Q: The target is a PTS EIIB type-3 domain-containing protein from Spiroplasma, possibly just one domain of it.

Target sequence: MKKICLVCSAGISTKTIVEKINNVLVQDNKEWKFEAVTVNNLNINDYDIVLLTPQVEYLKNKIIGMLPENKDIKVEVLPSNLYVKNDANSIIDFTANI

Starting minibinder: SMLERALEEYREAVKRGEAAEYAAKAIEVILAEEDPAAQRRFARILLSELREENRRKPGLEPLMRVLEELLSQ

Computed backbone of the complex, before any changes:
């Protein structure tokens, strides 16, 4: 099971998209799980991929500084157009090509 | 409303040097708004205020892009 977090500021707008994404992943029998996490609650060791929402992109260097030495964790920023479109398949496709 | 409160909290945060943090929170409230007219109105207001602050203290461009993308739809 690959774990992906979508990092946000307040957890207000991201909960719905994460639910949509996980519903698609279950229907497609894909061994992935997305979680919405605020920056303050992020335990980076729990994840294989960390997707930053564009409004927390300014924290990217701080988040990279949290990376463990013994685990390969990818950190990427979700493009604004994909985030605003709120489309589960587009975000899954973006994540697959990281 | 939540939108008015979020905008007011952003304005107070600018005075404290916390513009980016509170802009990020306000954007999430705006994106969650179910009334499209209110969503777009507050997106335009926040974007204008972010642009003003960004001229004074650069670094808000990713936040501005989210609102620009929303308003381009």
């Amino acid at each position: 099971m690959k774990k992906i977090c979508l990092v946000c500021s307040a957890g207000i707008s991201t909960k719905t998209i994460v639910e949509k994404i996980n519903n698609v992943l279950v229907q497609d029998n894909k061994e992935w799980k997305f979680e919405a996490v605020t920056v303050n609650n992020l335990n980076i060791n729990d994840y294989d991929i960390v997707l930053l929402t564009p409004q927390v992109e300014y924290l990217k260097n701080k988040i990279i500084g949290m990376l463990p030495e013994n685990k390969d964790i990818k950190v990427e920023v979700l493009p604004s157009n994909l985030y605003v479109k709120n489309d589960a398949n587009s975000i899954i496709d973006f994540t697959a090509n990281i | 409303s939540m939108l008015e409160r979020a905008l007011e909290e952003y304005r107070e945060a600018v005075k404290r040097g916390e513009a980016a943090e509170y802009a990020a929170k306000a954007i999430e409230v705006i994106l969650a708004e179910e009334d499209p007219a209110a969503q777009r109105r507050f997106a335009r207001i926040l974007l204008s205020e972010l642009r003003e602050e960004n001229r004074r203290k650069p670094g808000l461009e990713p936040l501005m892009r989210v609102l620009e993308e929303l308003l381009s739809q």

A: All structures and outcomes here come from computed predictions, so any effect on binding is an informed guess, not a measurement.

Q: What does P62W/R65Y do to the starting binder?

A: It ranks far lower. Both positions lie in the binder's fourth helix, where P62 rests against the target's E57 and R65 forms a salt bridge with it. With two aromatic rings there, no reliable binding pose emerges. Losing the charge pair may matter, but this step cannot separate the two mutations. The starting design remains the template, the best design so far, on which each step builds.

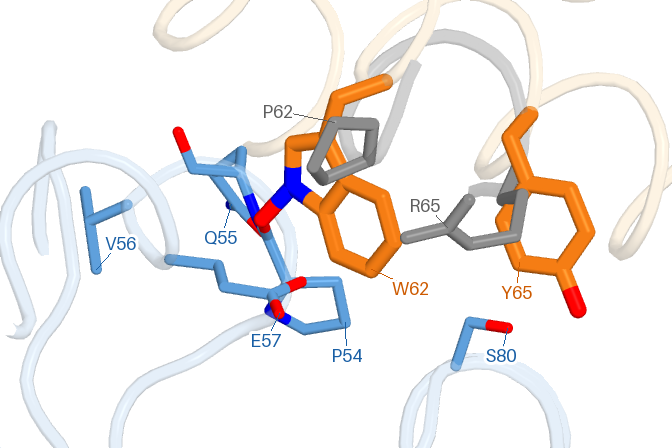
P62W/R65Y beside target P54, Q55, E57 and S80, with old side chains in gray, new ones in orange and target residues in blue. Each close-up shows one of several predicted models, with close polar atoms joined by dashes; only those that persist from model to model count as bonds in the text.

Q: And P62K on its own?

A: The ranking is about the same, so the mutation is not kept. Lysine still lies against target E57 and adds a salt bridge to it. Elsewhere, binder E28 gains contact with target Q55 and binder Q73 with target V84, while binder V66 loses target Y83. These gains and losses may cancel.

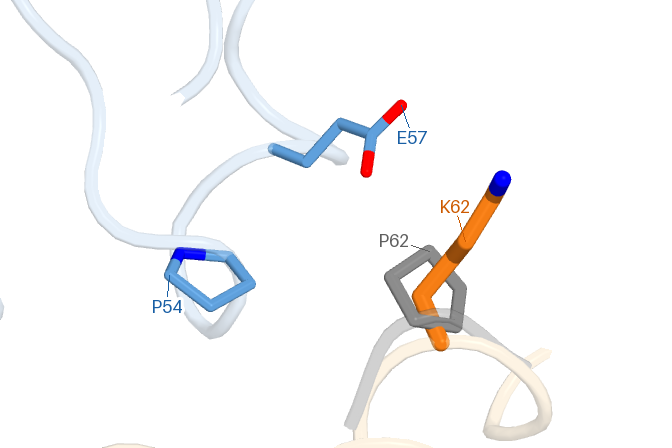
P62K with target P54 and E57.

Q: What about R65Y alone?

A: This ranks lower and is dropped. Arginine's salt bridge with target E57 gives way to a complex with no dependable pose, plausibly because neutral tyrosine cannot complement the acid. The decline is smaller than with P62W/R65Y, hinting that tryptophan adds a cost in that pair.

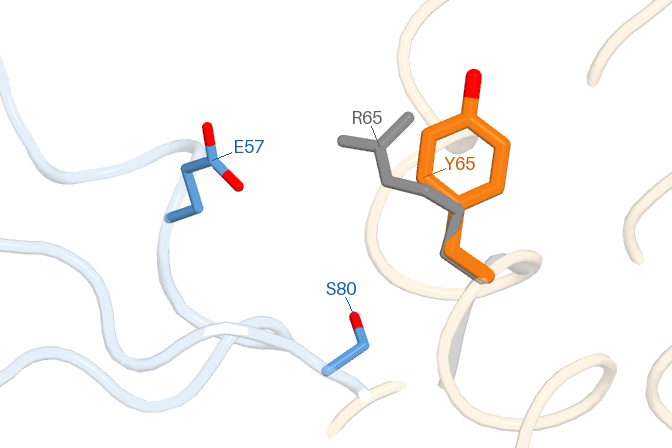
R65Y with target E57 and S80.

Q: How does A20K fare?

A: It ranks far higher and becomes the template. Position 20, in the binder's second helix, touches target Y58 both before and after. No new partner appears, so the reason is an inference: lysine's long chain can probably cover more of the aromatic ring than alanine's methyl group.

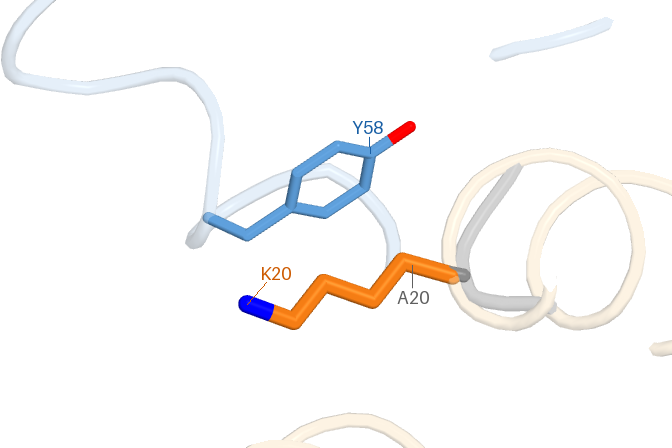
A20K with target Y58.

Q: With K20 in place, what happens with E21D next door?

A: The design ranks much lower, and E21 stays. In the template, this glutamate only grazes target S9 and Y58, whereas the shorter aspartate hydrogen-bonds to Y58. That apparent gain does not explain the result. Aspartate is generally less comfortable in a helix, which could contribute.

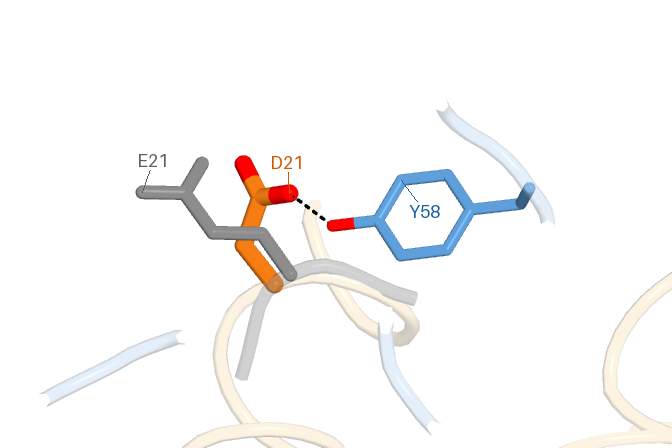
E21D with target Y58.

Q: What if position 20 changes again, with K20Y?

A: It ranks about level with the template, which keeps K20. Tyrosine holds the contact with target Y58 and adds a hydrogen bond to the backbone of target Q55. Binder K25 now meets target A10 and I12. Binder E28 trades packing against target S9 for a hydrogen bond to it, and loses a hydrogen bond to Q55. Since lysine and tyrosine do similarly, reach seems more important here than positive charge.

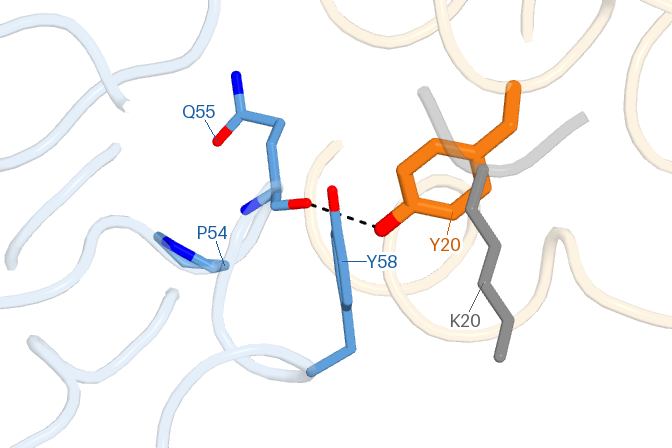
K20Y with target P54, Q55 and Y58.

Q: How about K25I/L70F?

A: The pair ranks lower and is set aside. In the second helix, K25 brushes target S9 and A10, and isoleucine brushes only S9. In the fourth, L70 sits against target V84, while phenylalanine makes only glancing contact in this variant. Both contacts thin out, but neither mutation can be singled out as the cause.

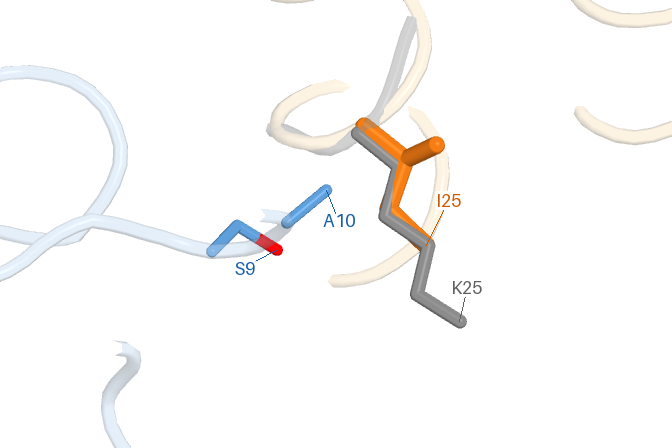
K25I with target S9 and A10.

Q: What comes of A24D/E28D?

A: It ranks far lower, so the template stands. In the second helix, A24 lies against target Q55. Binder E28 nestles among target C8, S9, A10 and Q55, hydrogen-bonding to Q55 and to the backbone from S9 through I12. Such a loop suits a carboxylate, which can accept bonds from several backbone NH groups.

In the variant, the binder shifts. D24 bonds to target S9, while D28 touches target S13 and bonds to T16. Binder L31 picks up target V84 and N86, and binder P62 moves from target E57 to Q55. Binder K20 loses target Y58, and binder V66 loses target P54. Aspartate may be too short at 28, or unwelcome at 24, or both.

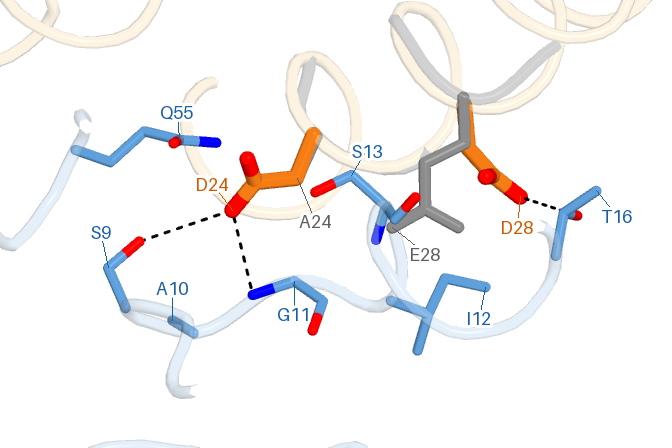
A24D/E28D with target S9 through S13, T16 and Q55, the old binder laid onto the new pose.

Q: Back in the fourth helix, what does P62R do?

A: It ranks far below the template and is discarded. Arginine keeps proline's contact with target E57 and adds a salt bridge, and binder Q73 reaches target V84. Lysine made those same contacts without penalty on the starting design, so they do not account for this fall. An extra salt bridge is no guarantee of tighter predicted binding.

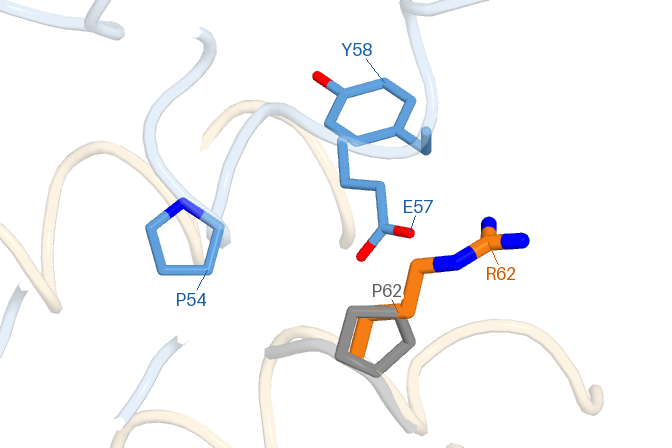
P62R with target P54, E57 and Y58.

Q: And E69Q, farther along that helix?

A: That ranks lower, and E69 is retained. Glutamate lies against target N81 and V84, and glutamine keeps both while adding target S80. The two side chains are nearly the same size, which suggests that the negative charge helps, although no salt bridge shows why.

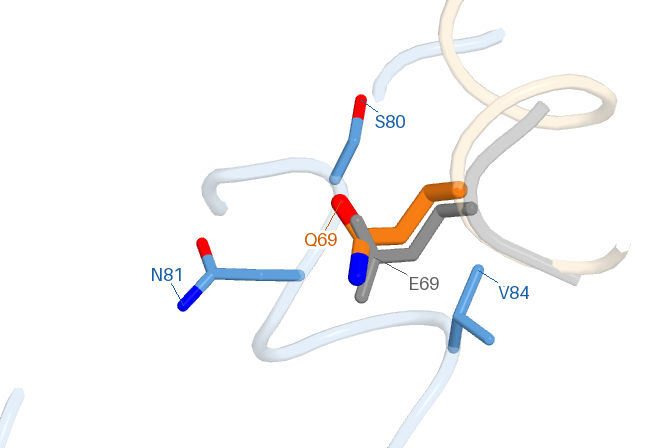
E69Q with target S80, N81 and V84.

Q: What is the effect of E28V?

A: The variant ranks far lower and is not carried forward. Glutamate's network with the target's S9–I12 backbone and Q55 is replaced by no convincing pose at all. Valine is short and its side chain cannot hydrogen-bond. As the only mutation in this step, it supports reading E28 as an anchor.

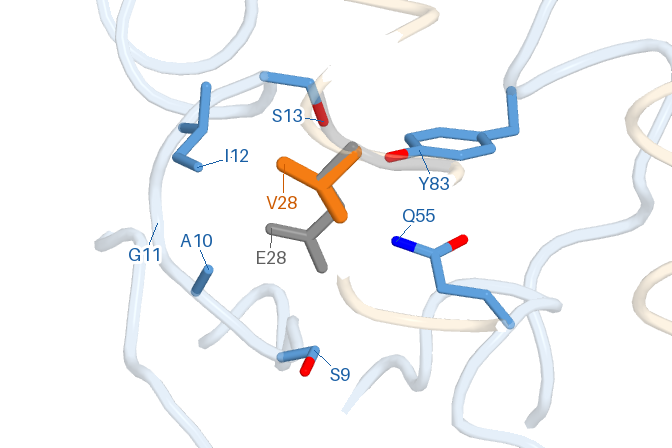
E28V laid onto the earlier design's pose, with target S9 through S13, Q55 and Y83.

Q: How does P62F/L63I compare?

A: Its rank is essentially unchanged, and the template stays. Where proline touches only target E57, phenylalanine spreads across Q55, E57 and Y58. However, isoleucine at 63 only skims target Q55, which leucine sits against, and binder V66 loses target Y83. Broader contact at one position may offset looser contact at the others.

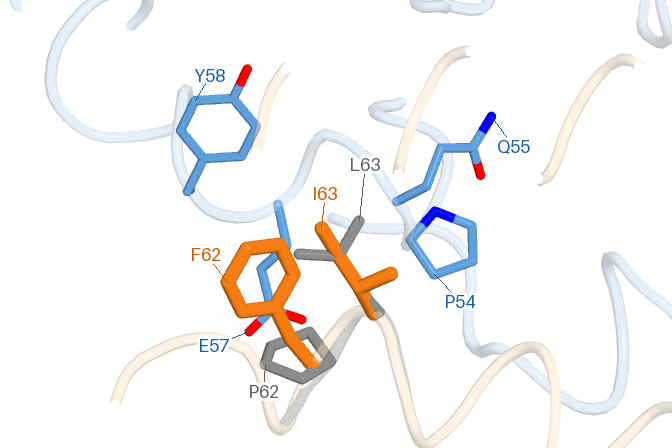
P62F/L63I with target P54, Q55, E57 and Y58.

Q: What about N54D in the binder's third helix?

A: It ranks lower, so N54 remains. Neither asparagine nor aspartate makes lasting contact with the target, leaving the interface no explanation to offer. The added charge might disturb the binder's own fold.

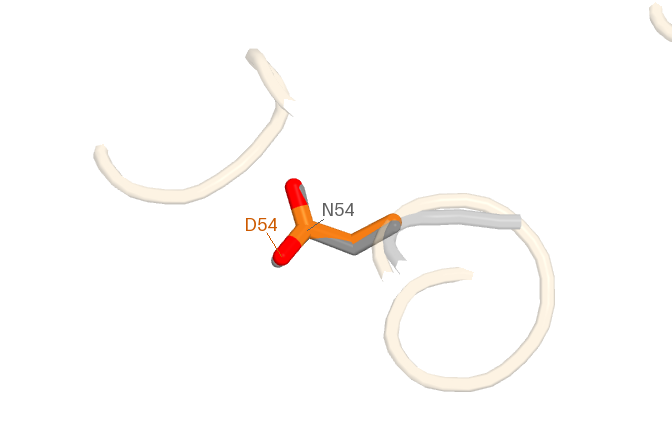
N54D, with no target residue near enough to be drawn.

Q: And I27L?

A: This ranks much lower and is left behind. Isoleucine, in the second helix, presses against target Q55, while leucine hardly reaches it. The two are equal in size but branch at different points, so shape probably matters, whether against the target or within the binder.

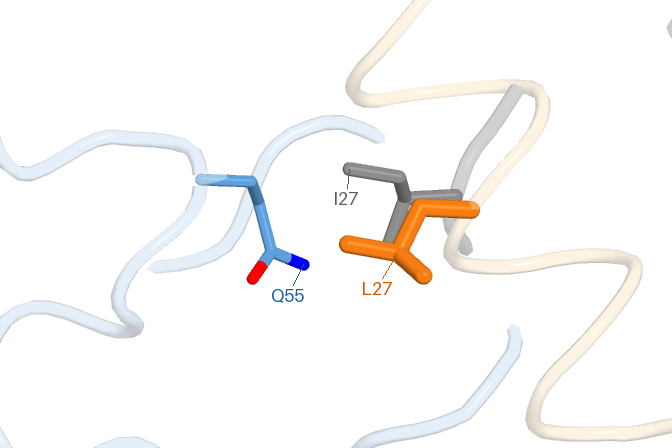
I27L with target Q55.

Q: What happens with E69A?

A: It ranks far lower, and the glutamate stays. Alanine keeps target V84 and touches S80 but loses N81, while binder Q73 comes against V84. Glutamine gave up only the charge and cost less, so both length and charge seem to count at 69.

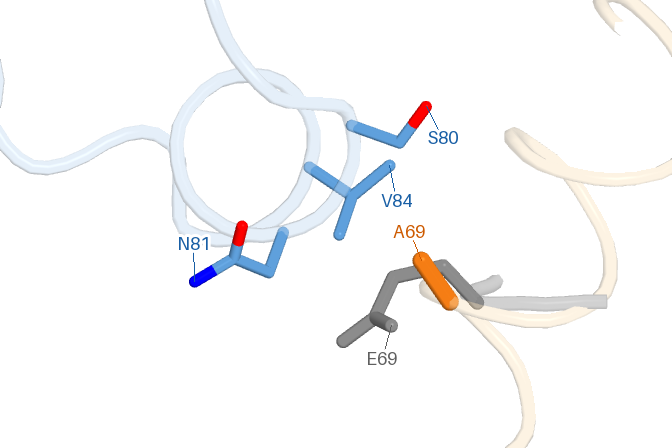
E69A with target S80, N81 and V84.

Q: How does L60A/L70F do?

A: The pair ranks higher and becomes the template, with K20 carried along. Position 60, in the fourth helix, has no consistent target contact as either leucine or alanine. At 70, phenylalanine takes over leucine's place against target V84, a reasonable hydrophobic match. L70F was also in the lower-ranking pair with K25I, where it scarcely met V84. Its fit may depend on its companion mutation, and neither mutation here can claim the gain alone.

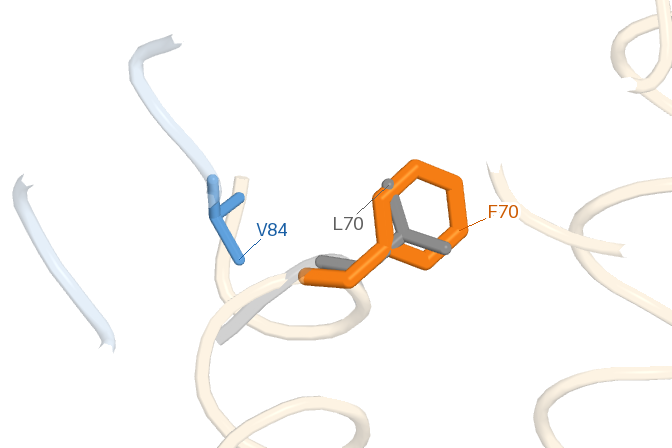
L70F with target V84.

Q: On that template, what does L63Q do?

A: It ranks higher and is kept. Leucine only rests against target Q55. Glutamine preserves that contact and adds a hydrogen bond to Q55's backbone, and binder I27 settles against Q55 as well. An amide of similar reach probably suits this spot because it satisfies a polar backbone group that leucine cannot.

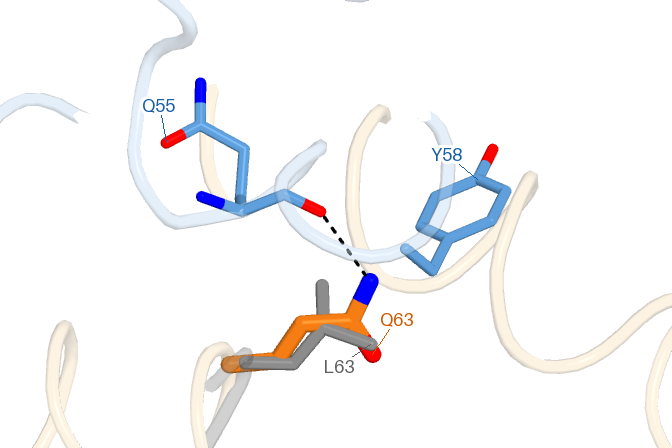
L63Q with target Q55 and Y58.

Q: Which design is best overall?

A: The one carrying A20K/L60A/L63Q/L70F. It ranks far higher than the start, and its interface is predicted with confidence.

Final sequence: SMLERALEEYREAVKRGEAKEYAAKAIEVILAEEDPAAQRRFARILLSELREENRRKPGAEPQMRVLEEFLSQ

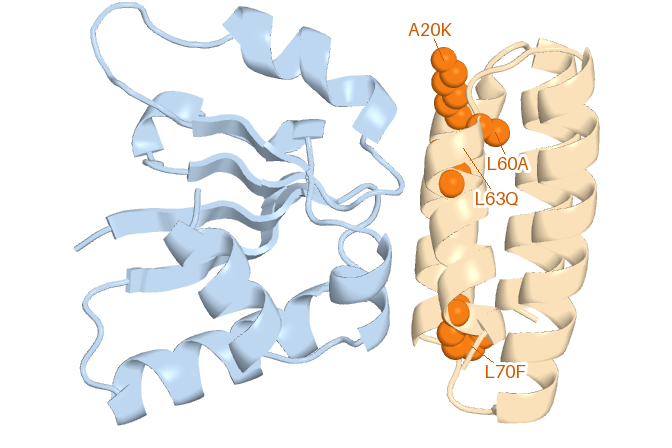
The whole final complex, with the target in pale blue, the binder in pale orange and side chains that differ from the start as orange spheres.

Q: So what does this target want from a binder?

A: The predictions favor an interface built from the second and fourth helices, anchored by a glutamate at binder position 28 that bonds to the target's S9–G11 backbone and Q55. Around target Q55, they favor isoleucine at 27 and glutamine at 63, with alanine retained at 24. Target Y58 is best served by a long or large side chain at 20, either lysine or tyrosine. Position 69 prefers glutamate, against target S80, N81 and V84.

Hydrophobic contacts complete the interface: binder L31 on target Y83, binder V66 on target P54 and Y83, and binder F70 on target V84, though F70 is favored only in combination with A60. Binder P62 lies against target E57, and no replacement tried improves on it. Arginine does better than tyrosine at 65 in the starting design, although its salt bridge is not among the final contacts.

The predictions argue against shortening or neutralizing E28 or E69, and against leucine at 27, arginine at 62, and aspartate at 21, at 54, or at 24 and 28 together. They also discourage judging a mutation by a new hydrogen bond or salt bridge alone, since several variants gain one and rank no higher.